The target was a superfamily II DNA/RNA helicase of the SNF2 family, from Pseudomonadales.

Target sequence: MTVSAAESSSRNLLLRMKEGGFDFARIHAIDFYVVFPAQAPAQRAAQLFRGESLNTQVYLRANGSWYLQVSKVMHASHAEIDDFEHSLEALVLPFGGIADGWGVTQEPGTSCAESPGRF

Starting minibinder sequence: MSARERYNIYLFEELIEAVKEGRVSHEEAEEFLERNPEVARAYFANRPDPFGRYLMPRGPNRAMEYIERVAAQ

The predicted pose of the binder on its target:
Amino acid sequence: MTVSAAESSSRNLLLRMKEGGFDFARIHAIDFYVVFPAQAPAQRAAQLFRGESLNTQVYLRANGSWYLQVSKVMHASHAEIDDFEHSLEALVLPFGGIADGWGVTQEPGTSCAESPGRF
Amino acid sequence: MSARERYNIYLFEELIEAVKEGRVSHEEAEEFLERNPEVARAYFANRPDPFGRYLMPRGPNRAMEYIERVAAQ
């Protein structure tokens, strides 16, 4: 069995998330990114992602690329992320979309309080 | 972490500095990241984030946004 560089990077990120106190037992809004050559196809593709756990944004990035961000409320498991990313790729391809990775923000409710009043 | 991964992290760090110093254009940096996607993956897979933003980039766009933001500081 051969471990790819991409699979190794995903394992490292999951390890860093765990070391950083990320709560894998909770669901999180995970952001999936798609790059489009134009606004209209991004807006049309966005209409495919409807549901209570889904939110979409279409926006222009500073580099001139049009993005669709699909946020899905889910567990941050490698299998679930891969499954949704794979489905996302298939759904956006007819519109010229190219999957561009994913990201997640640790929940604001983590008990590690930052010290804003240190001053 | 493998020696290859450490080297890729080093390359990403050097790319940031090259952009800051004007040795590499934004277009040249984007092309490099597009042709070498493992470089950004290694950097972001190993970057600690004390406020919990984690990223697994696939293409160059998210990595370029980061570089542009850091270079503008």

All structures and binding effects described here were computed, and only experiments could confirm them.

## Variant 1: R58A+R62K

In the starting binder, loop residue R58 formed a salt bridge with target E89 and a backbone hydrogen bond with D100. R62, on helix 4, touched target Y33, Y59 and Y67. The double swap ranked lower. K62 kept those partners, whereas A58 merely rested against target D100, so the loss probably arose at position 58.

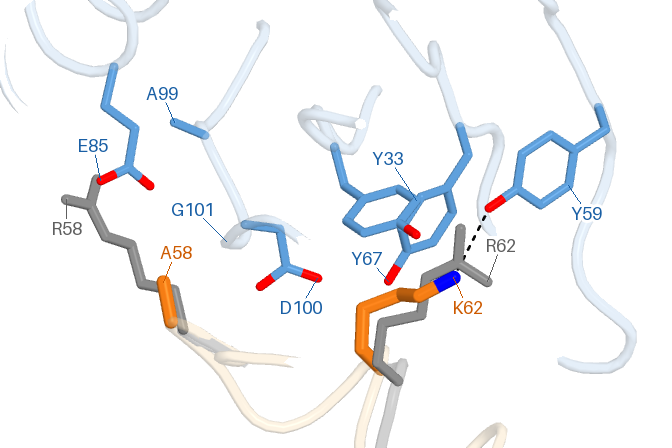
R58A+R62K near target Y33, Y59, Y67 and D100, with old side chains gray, new ones orange and target residues blue. Dashes in these pictures mark polar contacts in a single prediction; the description keeps to bonds found in a majority of the models.

## Variant 2: N61G

Binder N61, on helix 4, hydrogen-bonded to target N63 and lay against Y67. With glycine there, the design ranked higher and became the running best. G61 made little contact, but binder E30 and E68 gained salt bridges to target R61, and binder M64 packed against it. Removing the side chain may have let the helices settle around that arginine.

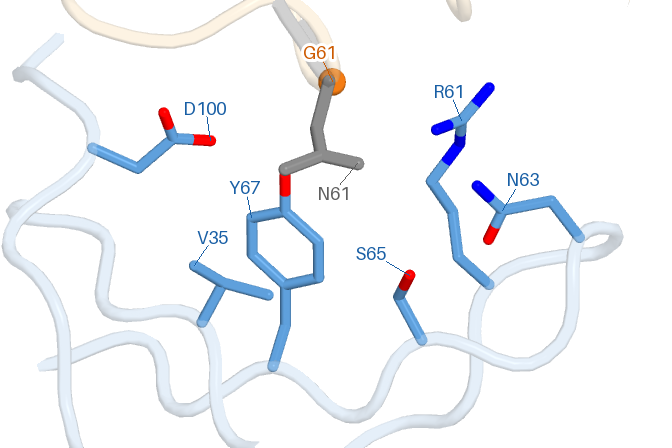
N61G beside target R61, N63, Y67 and D100.

## Variant 3: R58E

This swap reversed the charge of binder R58, which now paired with target E85 and E89. The variant ranked far lower. No reliable binding arrangement was predicted, plausibly because the acidic patch repelled the new glutamate.

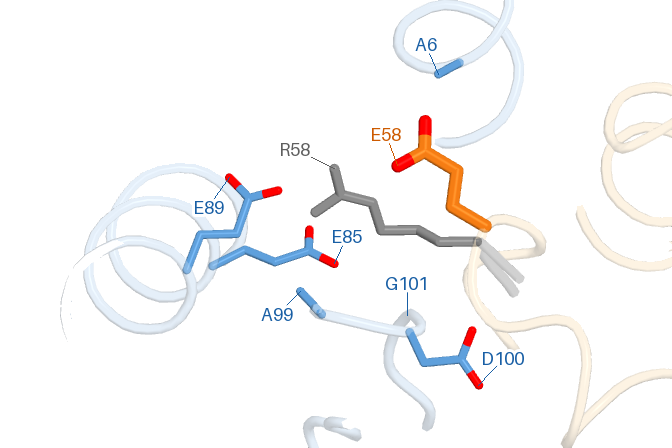
R58E laid onto the earlier design's pose, near target E85, E89 and D100.

## Variant 4: R47L+R62A

Binder loop residue R47 only grazed target R16, while binder R62 packed against target Y33 and hydrogen-bonded to Y59. Replacing both gave a design that ranked far lower. L47 stayed peripheral. A62 still met target Y33 but lost the Y59 bond, and binder M64 and E65 stopped packing against target R61. Alanine may have been too small to seat helix 4, although its effect was not isolated.

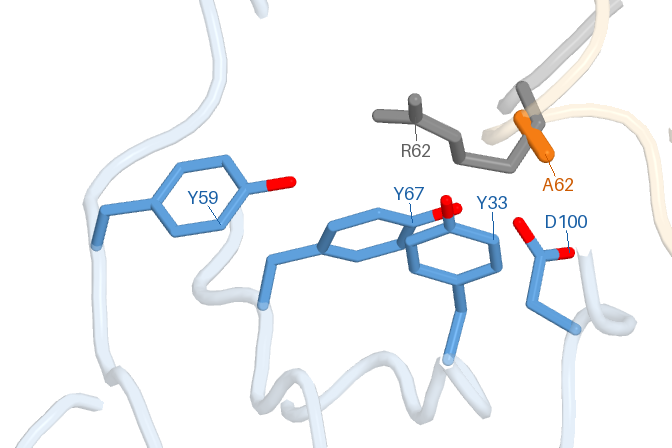
R62A among target Y33, Y59, Y67 and D100.

## Variant 5: R62D

Aspartate next replaced binder R62 at its contact with target Y33 and Y59. This single swap ranked far lower. D62 left the tyrosines and paired with target R61, which lost its contacts with binder E30, M64 and E68. The new acid apparently competed for an arginine that already had partners.

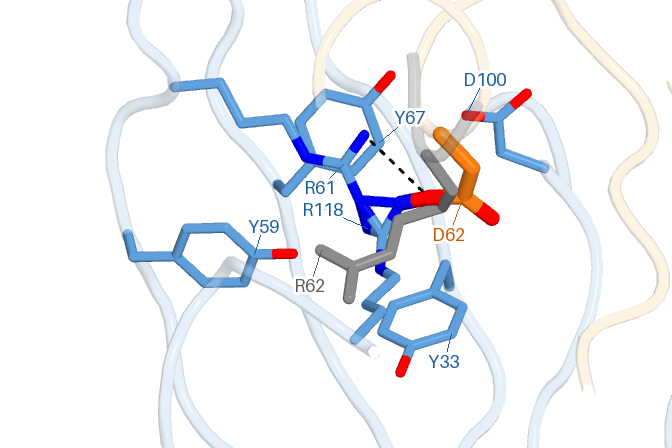
R62D with target Y33, Y59, R61 and R118.

## Variant 6: R53Q+L55N

Both swaps lay on the binder's strand. R53 formed a salt bridge with target D31 and hydrogen bonds with Y33 and T105, while binder L55 only brushed the surface. The pair ranked lower than the running best. Q53 simply packed against target T105, N55 made little contact, and binder R62 lost its bond to target Y59. The missing polar contacts may have mattered, but either swap could have been responsible.

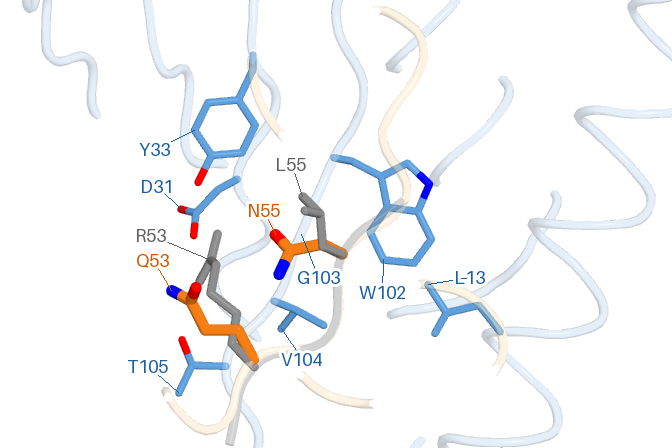
R53Q+L55N alongside target D31, Y33, W102 and T105.

## Variant 7: R53F

Here an aromatic ring replaced binder R53, the partner of target D31, Y33 and T105. The ranking was essentially unchanged, and the running best kept its arginine. F53 made only glancing contact with target V104 and T105. The salt bridge thus seemed dispensable, though the contacts did not explain why phenylalanine was tolerated.

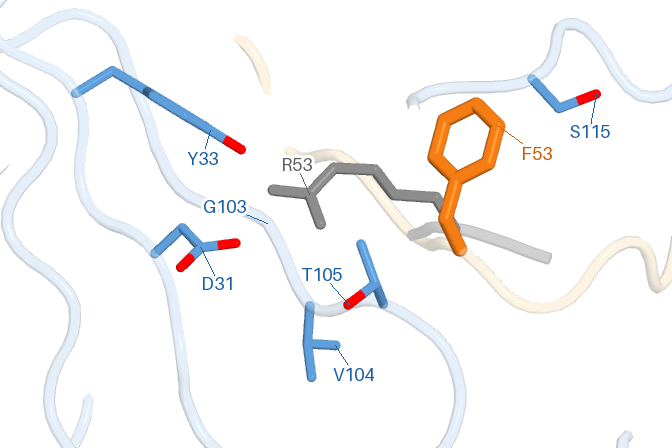
R53F near target D31, Y33, V104 and T105.

## Variant 8: L55Q

On the binder's strand, L55 lightly touched target L13, Y33, W102 and G103. The glutamine variant ranked higher and was carried forward. Q55 also made little contact, but binder R53 gained a hydrogen bond to the target G103 backbone and packing against T105, while binder R62 reached target D100. The benefit was probably indirect, with glutamine helping the strand to seat.

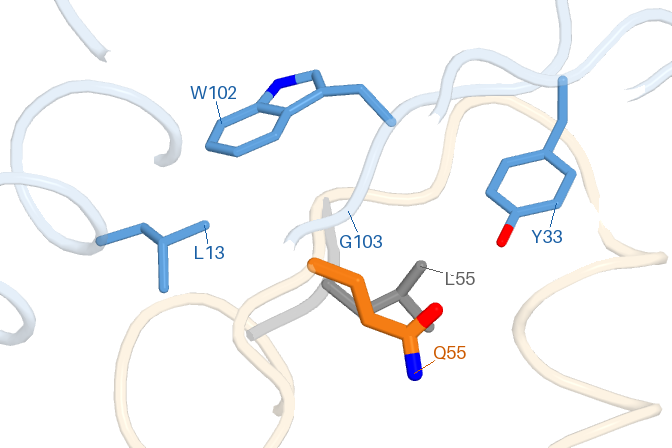
L55Q beside target L13, Y33, W102 and G103.

## Variant 9: M1P+N46F

Binder M1 had no lasting target contact, and N46, on helix 3, skimmed target N12 and R16. Together the swaps ranked higher, and both entered the running best. P1 remained out of contact, while F46 packed against target N12. A broad ring lying on the target helix was the likelier cause, although neither swap was tested alone.

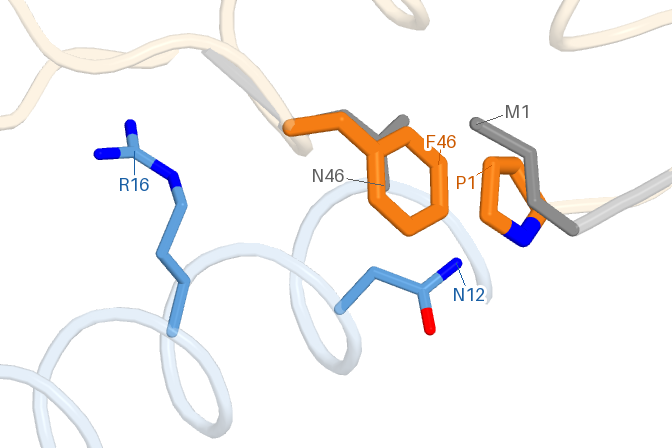
The M1P+N46F variant, with target N12 and R16.

## Variant 10: F46N+Q55L

These swaps restored two starting residues, replacing binder F46, which lay on target N12, and binder Q55, which grazed target L13, W102 and G103. The result ranked far lower. L55 found target F119, but the N12 packing disappeared, as did hydrogen bonds from the binder F44 and A45 backbones to target R16. Since P1 remained, the proline alone evidently could not sustain the earlier gains.

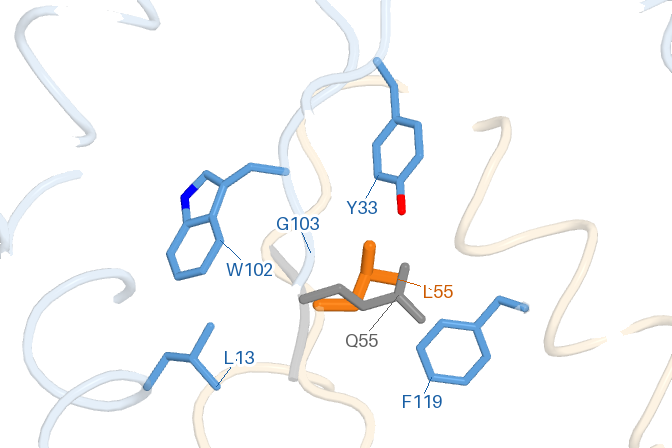
Q55L near target L13, W102, G103 and F119.

## Variant 11: R53T

Binder R53 bonded to target D31, Y33 and T105 and lay against G103, V104 and F119. Threonine in its place ranked lower. T53 retained only packing against target T105, and binder R62 lost its bond to target Y59. Because phenylalanine had been tolerated, lost charge was an incomplete explanation, and the lack of a large, flat group may have contributed.

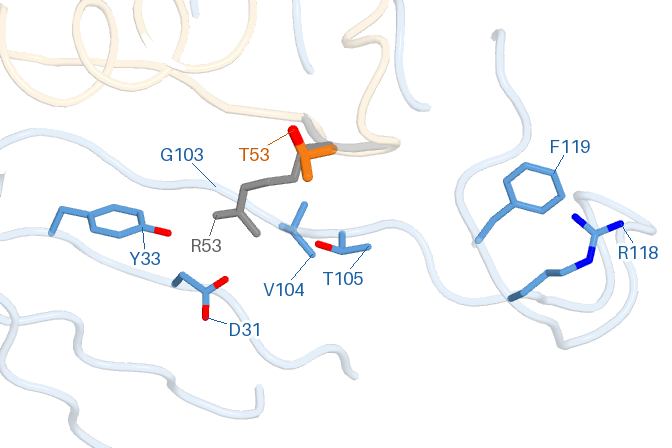
R53T with target D31, Y33, T105 and F119.

## Variant 12: R58K+R62A

In the running best, R58 paired with target E89, and binder R62 contacted target Y33, Y59, Y67 and D100. With both shortened, the design ranked far lower. K58 preserved the salt bridge and the backbone bond to target D100, but A62 scarcely reached the target. This pointed to alanine as the more costly swap.

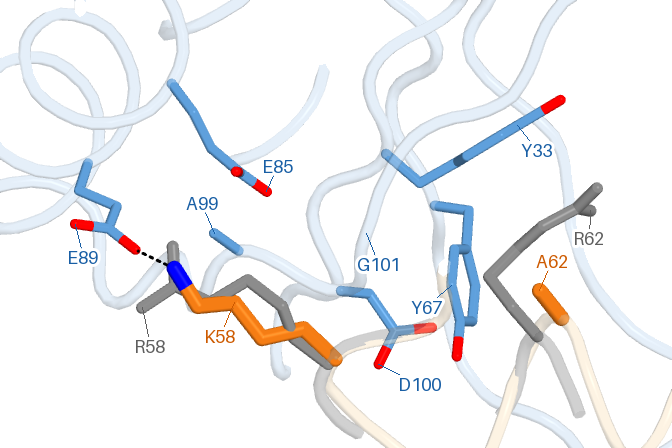
R58K+R62A near target Y33, Y67, E89 and D100.

## Variant 13: R58M

Besides pairing with target E89, binder R58 lay along target A99, D100 and G101. Uncharged methionine ranked about level with it and was not adopted. M58 lost the salt bridge but packed against target E85, A99 and D100 and kept a backbone hydrogen bond to D100. A long, flexible side chain seemed sufficient here even without a positive charge.

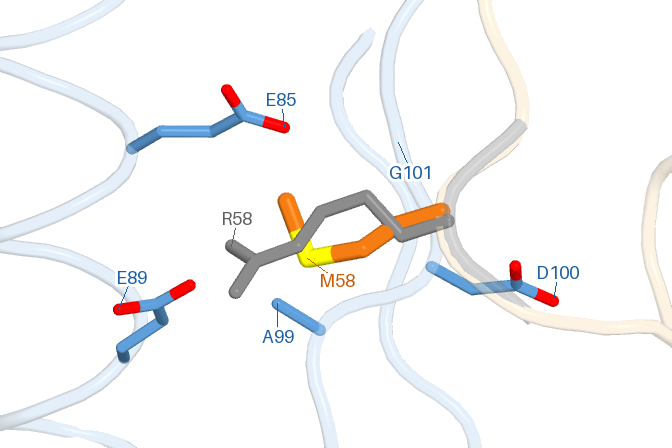
R58M among target E85, E89, A99 and D100.

## Variant 14: E30R+P48L

Binder E30, on helix 2, formed a salt bridge with target R61 and a hydrogen bond with N63. P48, in a binder loop, only brushed target R16. This variant ranked lower. L48 remained marginal, while R30 had no stable target partner. Placing a positive charge near target R61 was the probable cause, though the swaps were not separated.

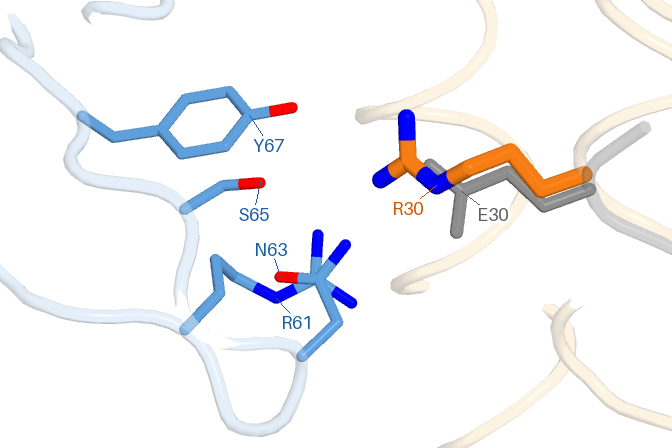
E30R near target R61 and N63.

## Variant 15: R62F

Phenylalanine replaced binder R62, which hydrogen-bonded to target Y33 and Y59 and packed against Y33, Y67 and D100. The design ranked far lower. F62 touched target Y33, R61 and D100 but made neither hydrogen bond, and binder E30 lost both its partners. The rigid, bulky ring may have disturbed the arrangement around target R61.

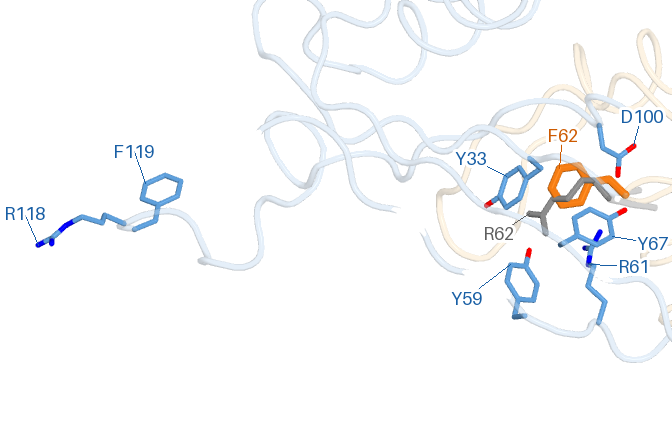
R62F among target Y33, Y59, R61, Y67 and D100.

## Variant 16: A45L+R62H

Binder A45, on helix 3, touched target S9 and bonded through its backbone to R16, while binder R62 engaged the target tyrosines and D100. The combination ranked far lower. L45 packed against target N12, L13 and R16, but binder F46 shifted off N12. H62 kept contact with target Y33 and bonded to D100, yet lost the Y59 bond. Crowding on helix 3, a poorly fitting ring at position 62, or both could have accounted for the drop.

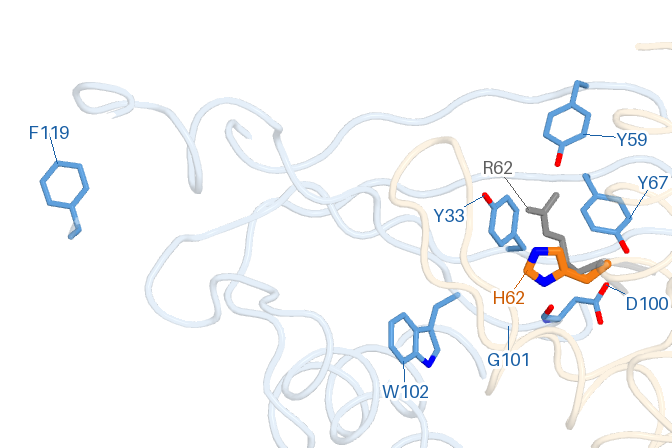
R62H beside target Y33, Y59, Y67 and D100.

## Variant 17: R58K+R62V

Lysine replaced binder R58 opposite target E89, and valine replaced binder R62 against target Y33, Y59, Y67 and D100. This pair ranked higher and became the running best. K58 kept the salt bridge, while V62 packed against target Y33 and G101 and made a backbone hydrogen bond to D100. Farther away, binder R41 gained hydrogen bonds to target A6 and S10.

Variant 12 had differed only in having alanine at position 62, so valine accounted for the gap between the two. Its compact, branched side chain probably filled space that alanine left empty. The separate contribution of lysine remained unknown.

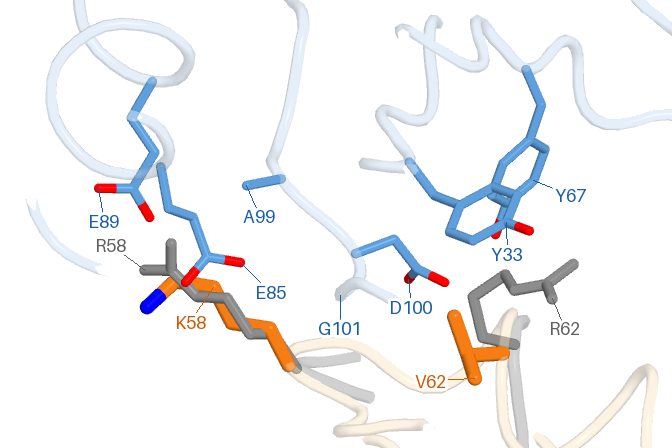
R58K+R62V with target Y33, E89, D100 and G101.

## Variant 18: R53L+E68K

Each swap replaced a salt-bridging binder residue: R53 paired with target D31, and E68, on binder helix 4, with target R61. The variant ranked far lower. L53 only skimmed target V104 and T105, K68 grazed target N63, and binder M64 lost its packing against target R61. Repulsion between the new lysine and that arginine was a plausible cause, though leucine may have added to the loss.

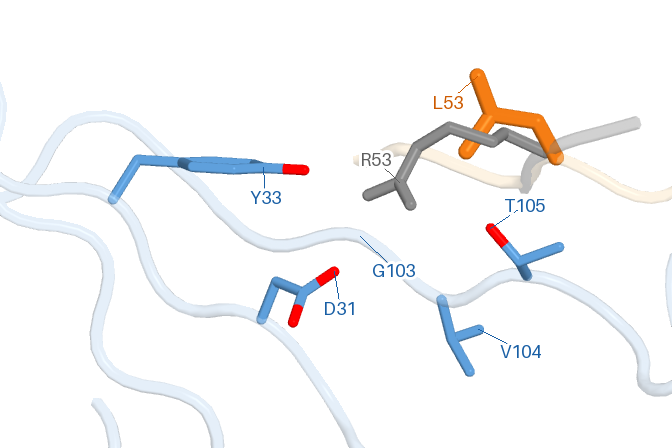
R53L near target D31, Y33, V104 and T105.

## Variant 19: G61K+E68P

On binder helix 4, G61 made a backbone hydrogen bond to target D100, and E68 paired with target R61. Changing both produced a design that ranked far lower. K61 lay against target N63, P68 had no lasting contact, and binder E30 also lost its salt bridge. Lysine may have crowded the space that glycine had freed, and proline may have distorted the helix, but their effects could not be separated.

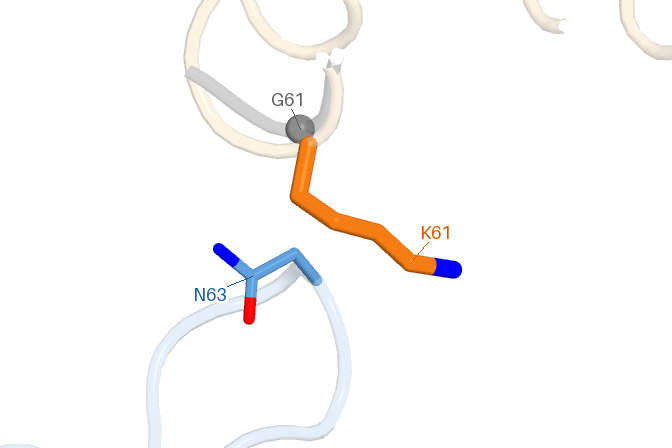
G61K near target N63, with the old binder laid onto the new pose.

## What the predictions favored

Variant 17 was the best design overall and ranked far higher than the start. It carried M1P+N46F+L55Q+R58K+N61G+R62V.

Final sequence: PSARERYNIYLFEELIEAVKEGRVSHEEAEEFLERNPEVARAYFAFRPDPFGRYQMPKGPGVAMEYIERVAAQ

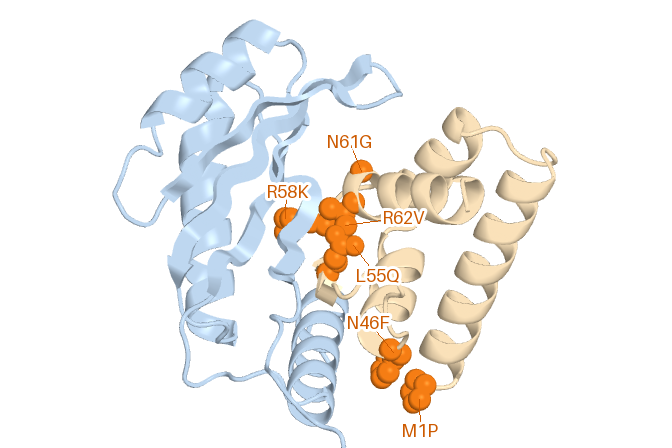
The final complex, with the target pale blue, the binder pale orange and side chains that differ from the start shown as orange spheres.

The modelled interface rested on backbone pairing of binder G52, Y54, M56 and K58 with target Q106, V104, W102 and D100, respectively. Binder Y54 and M56 also laid large side chains on a hydrophobic patch formed by target L13, M17, F22 and W102, although neither position was varied.

Along this binder segment, the predictions favored arginine or phenylalanine over threonine at position 53, and glutamine over leucine at 55. Position 58 suited a long side chain, either positive or neutral, while glutamate was strongly disfavored. On helix 3, the favored designs carried F46 against target N12.

On binder helix 4, the predictions favored glycine at 61 and, alongside K58, valine at 62, where arginine had also served. Variants with alanine, aspartate or a ring at 62 all ranked far lower. Finally, the favored designs surrounded target R61 with binder E30, M64, E65 and E68, and variants that broke its salt bridges to E30 or E68 consistently ranked lower.